Side-chain swaps in a minibinder against a Spirochaetota flavoprotein

The target was a flavoprotein from a Spirochaetota bacterium, or possibly one domain of it.

Target sequence: MSKSEDSKNVVLMTSGSIAAFKSASLASLTVKKGWEIQCLSSKGGRHFLGDTTLEGITGKPVLTDMFEPGNALDHIELADWADLMILYPASANRITRLRAGLSDDLIGALFLANNFRKPWWIAPAMNSNMFEHPAVTDALEVLESWGCRILPTGKSRLACGTVGYGRLLEPEDAFIMMESELG

Starting binder sequence: SLEELEERLREELRREVREFLERVGFDDEEGFKDFVAFMEHNLFMEKELTEAKVREFIREYLKELGLKPTEEKVDAVASIWRRKRAELEAAR

The two are predicted to dock like this:
Amino acid sequence: MSKSEDSKNVVLMTSGSIAAFKSASLASLTVKKGWEIQCLSSKGGRHFLGDTTLEGITGKPVLTDMFEPGNALDHIELADWADLMILYPASANRITRLRAGLSDDLIGALFLANNFRKPWWIAPAMNSNMFEHPAVTDALEVLESWGCRILPTGKSRLACGTVGYGRLLEPEDAFIMMESELG
Amino acid sequence: SLEELEERLREELRREVREFLERVGFDDEEGFKDFVAFMEHNLFMEKELTEAKVREFIREYLKELGLKPTEEKVDAVASIWRRKRAELEAAR
């Protein structure tokens, strides 16, 4: 264990949520553990979290949905390389796209190429009305039945005073789960 | 030192965000923690961020907390970021 390459390889995927900045925290925890991390970011994820920030933490370029022409790593190589793939945060849009099997971007292509050979985790992040919507709950149920791990969500307060679920799991808690899975 | 400056700015940021949220009637402790983390990230980690972009993020984040993003609220939060960003830039 301690002599050879015992580092773990994580693919961290970020999609469009105002909570996307927490992905930088998760990346930092992963790097501090001595694990390798490759970040992928959807167009929506890049809106909320700059590539430069993630590249500064990981020392690697962020791979994006908008660039497919001869990337340094393709989806097949990423699936072989990874010990864990985690979508943190997972927007409602990304969840429904995964359920539909869309592969017109790198995250979707990776999902299909992996075909559950490596663990695929989904950390939902959205307001509770979206989280409770049948389009989202049905998609999450199906994705879980295929073998995805759906991470727990926290509660959030709505403008009307109602408390609901859909808050992104804190990066420290997500990392504890990652350590339990990989370590 | 820069480390001492950043620590002081974190304490001030936390206090000023709490004062803002209390003034607008928001009293959810988890929401407060998230807002502080959000502001700390945009102040210390996103070094090339413009005020225009920060104001856009503030509007979106206020909506996420269930607060109407009036210009008064956006101005108040942006002012917190602006003043502390100016101190960081001056120490550079």

All structures and effects described here came from computation, and none was measured experimentally.

The first trial swapped Gly66 to Ser in a binder loop and was predicted to be neutral. Glycine had grazed the target's Ala159, and serine merely brushed that residue and Arg157. A salt bridge to the target's Arg167 shifted from the binder's Glu30 to its Asp28. The starting design remained the parent sequence, the best so far and the basis for the next swap.

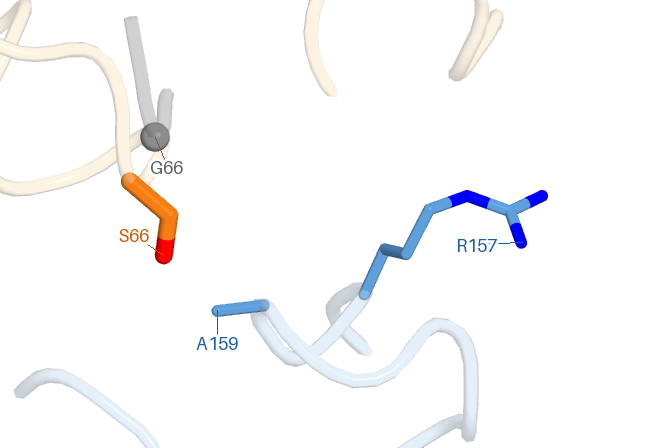
Gly66 to Ser near the target's Arg157 and Ala159, with the old residue gray, the new one orange and target residues blue. In every panel, a dashed line is a polar contact in that particular model; some don't hold up in repeat predictions, and the text doesn't count them.

Asp28 to Tyr, also in a binder loop, was predicted to be neutral and was not kept. Both side chains rested against the target's Arg157, and tyrosine added a hydrogen bond to the backbone of the target's Lys155. That extra bond brought no evident net gain.

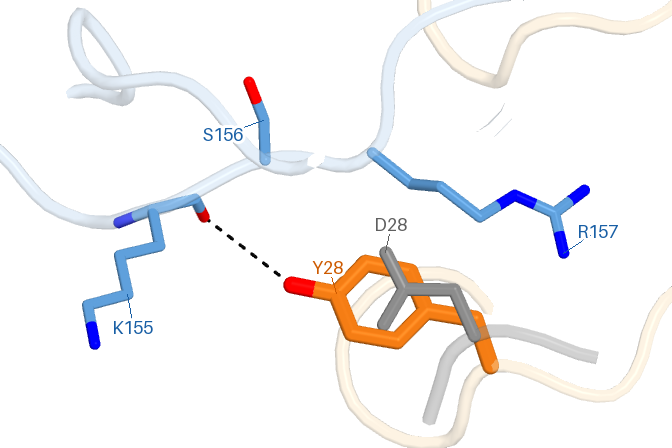
Asp28 to Tyr beside the target's Lys155, Ser156 and Arg157.

Swapping Glu30 to Ile in the binder's second helix was predicted to be beneficial, and it entered the parent sequence. Glutamate had made a salt bridge and a backbone hydrogen bond with the target's Arg167, whereas isoleucine simply packed against it. Arginine's hydrocarbon stem can support such packing, but the contacts alone did not explain the gain.

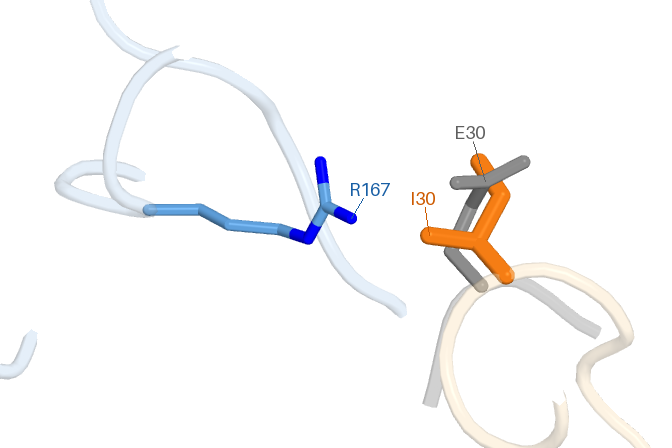
Glu30 to Ile beside the target's Arg167.

Ala37 to Arg, in the same helix, was predicted to be deleterious and was dropped. Alanine had sat against the target's Phe21. Arginine kept that contact, reached the target's Lys22 and Pro171, and formed salt bridges with its Glu170 and Glu172. Crowding, or a positive charge beside Lys22, may have outweighed these additions.

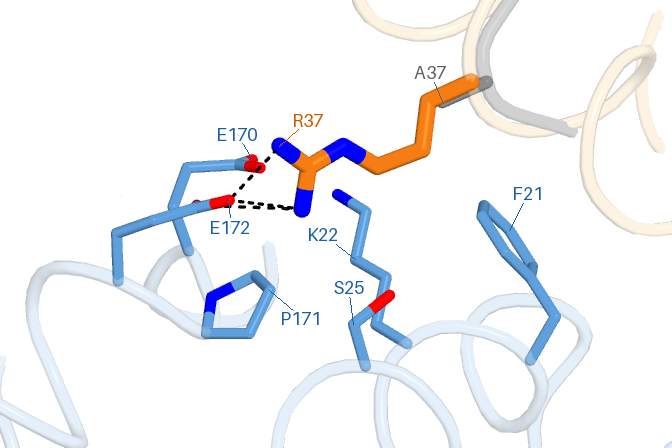
Ala37 to Arg among the target's Phe21, Lys22, Ser25, Glu170, Pro171 and Glu172.

In the binder's third helix, Phe57 to Leu was predicted to be beneficial and was carried forward. The ring had touched the target's Ile18, His47 and Phe48, while leucine settled against Phe48. The binder's Glu60 replaced its Glu56 in hydrogen bonding to His47, and its Phe26 and Phe38 lost contact with the target's Ala159 and Ile18, respectively. A smaller hydrophobic side chain perhaps let the helix seat better.

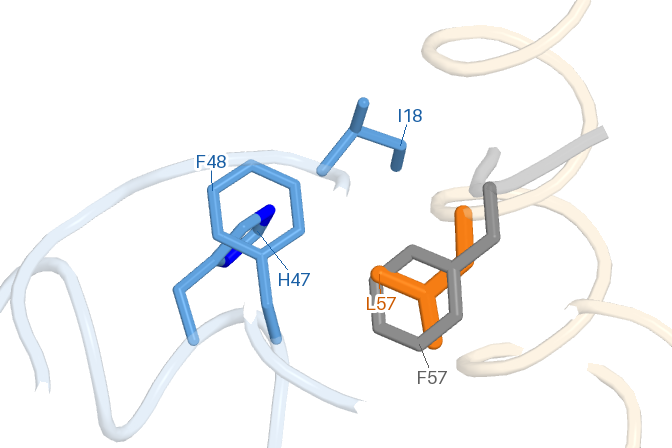
Phe57 to Leu near the target's Ile18, His47 and Phe48.

The next trial, His41 to Phe in the binder's second helix, had a deleterious predicted effect and was set aside. Histidine had leaned on the target's Phe21, and phenylalanine also reached Ala24, Leu49 and Thr53. However, the binder's Met45 came away from the target's Ile57. The bulkier ring may have disturbed the neighbouring fit.

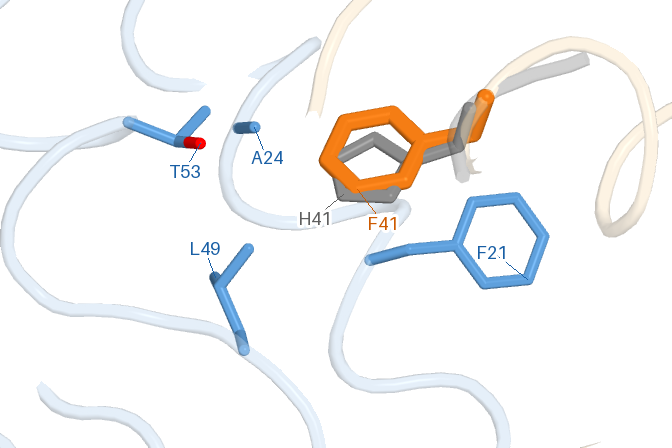
His41 to Phe among the target's Phe21, Ala24, Leu49 and Thr53.

Gly25 to Arg, in a binder loop, was predicted to be neutral, leaving the parent sequence unchanged. Neither residue held a lasting contact with the target, so the added charge apparently had little to act on.

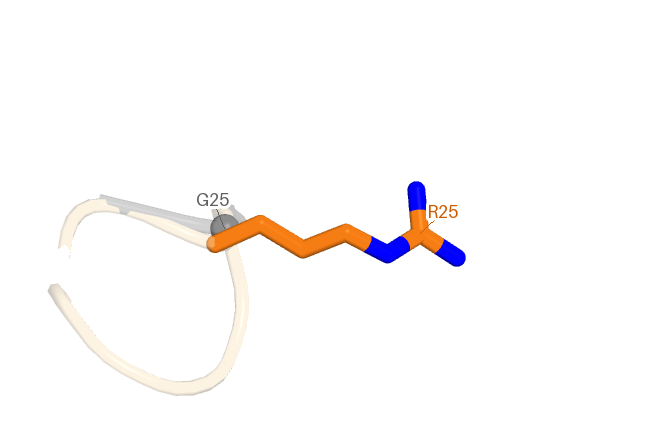
Gly25 to Arg, with no target residue near enough to draw.

Glu46 to Met, in the loop after the binder's second helix, was predicted to be strongly deleterious and was discarded. Glutamate had hydrogen bonded to the target's Thr53 and the backbone of Gly50. Methionine, lacking the carboxylate oxygens, only skimmed these residues and Leu49. The binder's Met45 also lost its hold on Thr53, and its Lys53 lost a hydrogen bond to the target's His47. New packing of the binder's Asp34 on the target's Arg167 did not compensate, suggesting that Glu46 anchored the surrounding region.

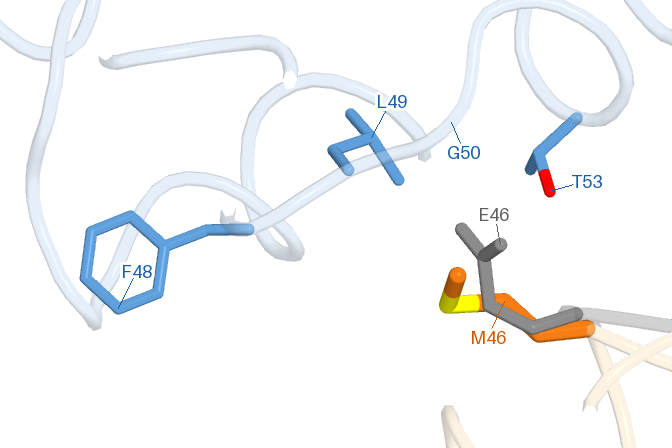
Glu46 to Met near the target's Phe48, Leu49, Gly50 and Thr53.

For Leu67 to Phe, in the loop after the binder's third helix, the predicted effect was beneficial, and the swap joined the parent sequence. Leucine had made no consistent target contact, but phenylalanine lay against the target's Ala159. The binder's Phe26 also came to rest on the target's Arg157, Leu158 and Ala159, although its Met45 left the target's Ile57. The new ring probably helped organize a hydrophobic cluster against this strand and loop of the target.

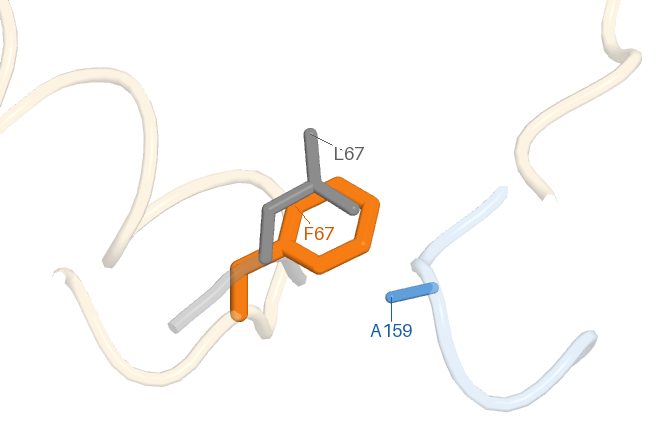
Leu67 to Phe beside the target's Ala159.

Lys53 to Tyr, in the binder's third helix, was predicted to be strongly deleterious and was not adopted. Lysine had packed on the target's His47 and hydrogen bonded to both its side chain and backbone. Tyrosine made only glancing contact with the target's His47, Phe48 and Leu49. The binder's Met45 also parted from the target's Thr53, and its Glu46 from the Gly50 backbone. A rigid ring apparently could not replace a flexible hydrogen bond donor.

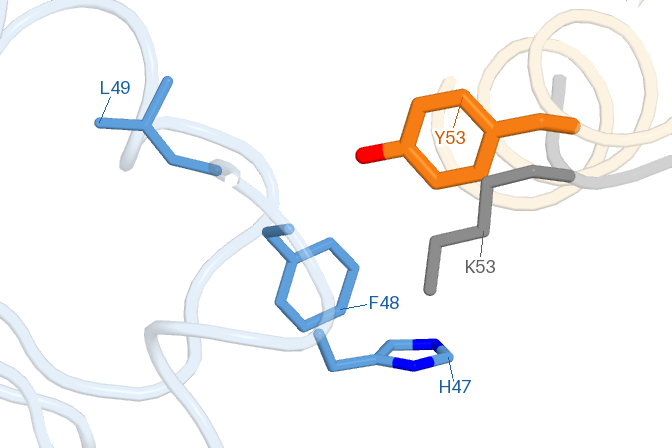
Lys53 to Tyr near the target's His47, Phe48 and Leu49.

A strongly deleterious effect was predicted for the binder's Leu57 to Asn, so leucine stayed. In the current parent sequence, leucine lay against the target's His47 and Phe48, but asparagine scarcely reached His47. The binder's Lys53 and Glu60 both lost their hydrogen bonds to that histidine. Hydrophobic packing here seemed to support the polar contacts around it.

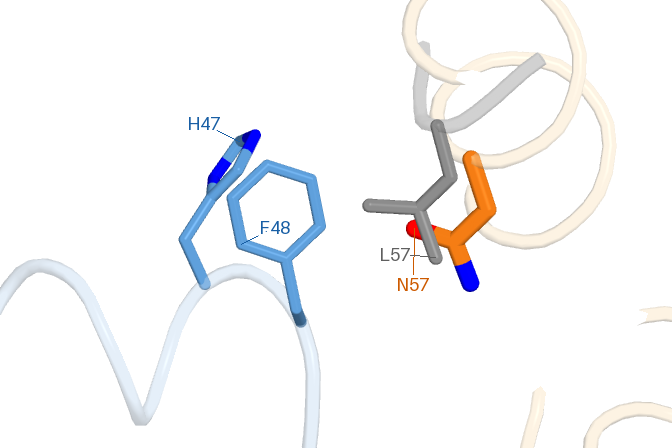
Leu57 to Asn near the target's His47 and Phe48.

Reversing a charge in the binder with Glu46 to Lys was predicted to be strongly deleterious, and glutamate was retained. Its hydrogen bonds to the target's Gly50 and Thr53 vanished, lysine found no stable partner, and the binder's Met45 again let go of Thr53. Together with the methionine trial, this pointed to a need for a good hydrogen bond acceptor.

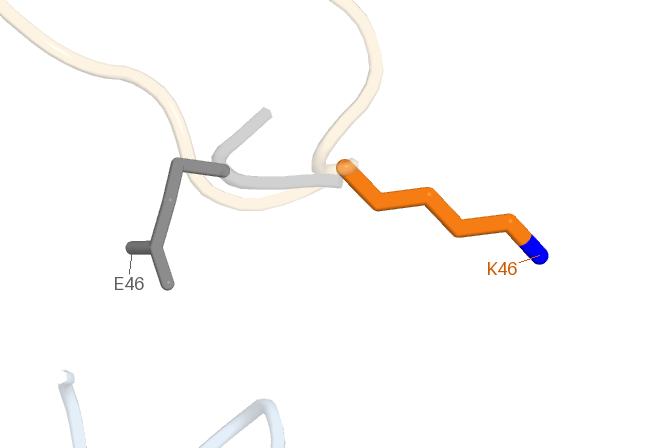
Glu46 to Lys, with the old binder overlaid on the new pose and no target residue near enough to draw.

The binder's Leu57 to Glu was predicted to be deleterious and was also left out. Where leucine had packed on the target's His47 and Phe48, glutamate only grazed them, and the binder's Glu60 lost its grip on His47. Like asparagine, it was probably too polar for this aromatic surface.

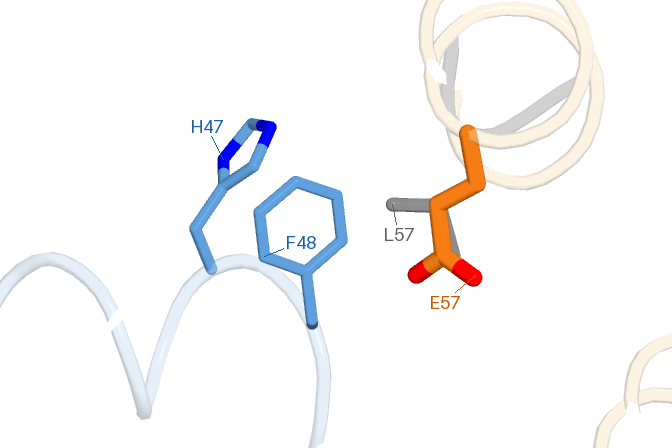
Leu57 to Glu near the target's His47 and Phe48.

Ile30 to Asp in the binder was predicted to be neutral, and the parent sequence kept isoleucine. Aspartate preserved the packing on the target's Arg167 and added a salt bridge to it. Hydrophobicity was therefore not essential here. Both residues are shorter than the original glutamate, so a compact fit may have mattered more than charge.

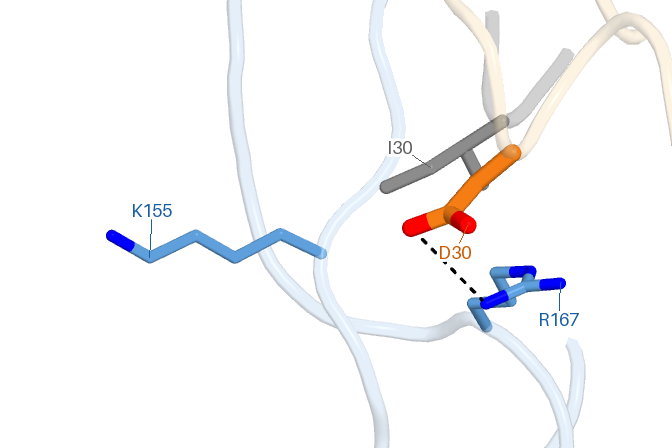
Ile30 to Asp near the target's Lys155 and Arg167.

Enlarging the binder's Phe67 to Trp was predicted to be neutral, so phenylalanine remained. Both rings rested on the target's Ala159, and the larger one found no further partner. Either aromatic residue seemed sufficient to span the gap.

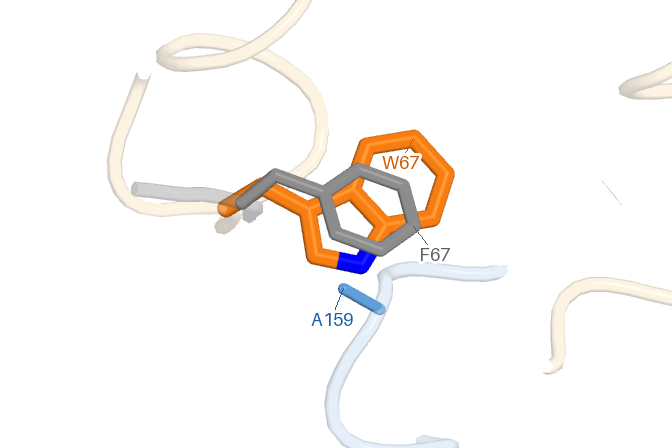
Phe67 to Trp beside the target's Ala159.

The best design overall combined Glu30 to Ile, Phe57 to Leu and Leu67 to Phe. It was predicted to be a large improvement over the start, with a confidently modelled interface.

Final binder sequence: SLEELEERLREELRREVREFLERVGFDDEIGFKDFVAFMEHNLFMEKELTEAKVRELIREYLKELGFKPTEEKVDAVASIWRRKRAELEAAR

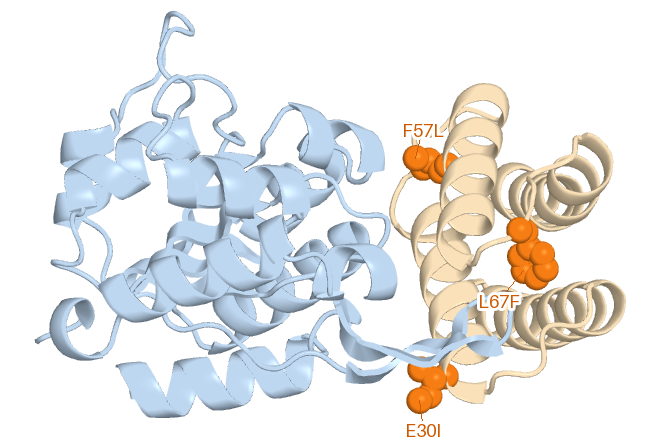
The final complex, with the target pale blue, the binder pale orange and side chains differing from the start as orange spheres.

The predictions favored, above all, an intact grip on the target's stretch from His47 to Thr53. This called for an acceptor such as glutamate at binder position 46, facing Gly50 and Thr53, a flexible donor such as lysine at 53, facing His47, and a medium-sized hydrophobic residue such as leucine at 57, against His47 and Phe48. The binder's Met45 and Glu60 supported this region but were not themselves varied. Elsewhere, the predictions favored an aromatic ring at binder position 67 against the target's Ala159, and a compact side chain at 30, either isoleucine or aspartate, against its Arg167.

They disfavored removing the hydrogen bonds at binder positions 46 and 53, placing polar residues at 57, and enlarging Ala37 to Arg or His41 to Phe beside the target's Phe21. The swaps tried at binder positions 25, 28 and 66 made little difference, and added contacts alone were no reliable sign of a better predicted design.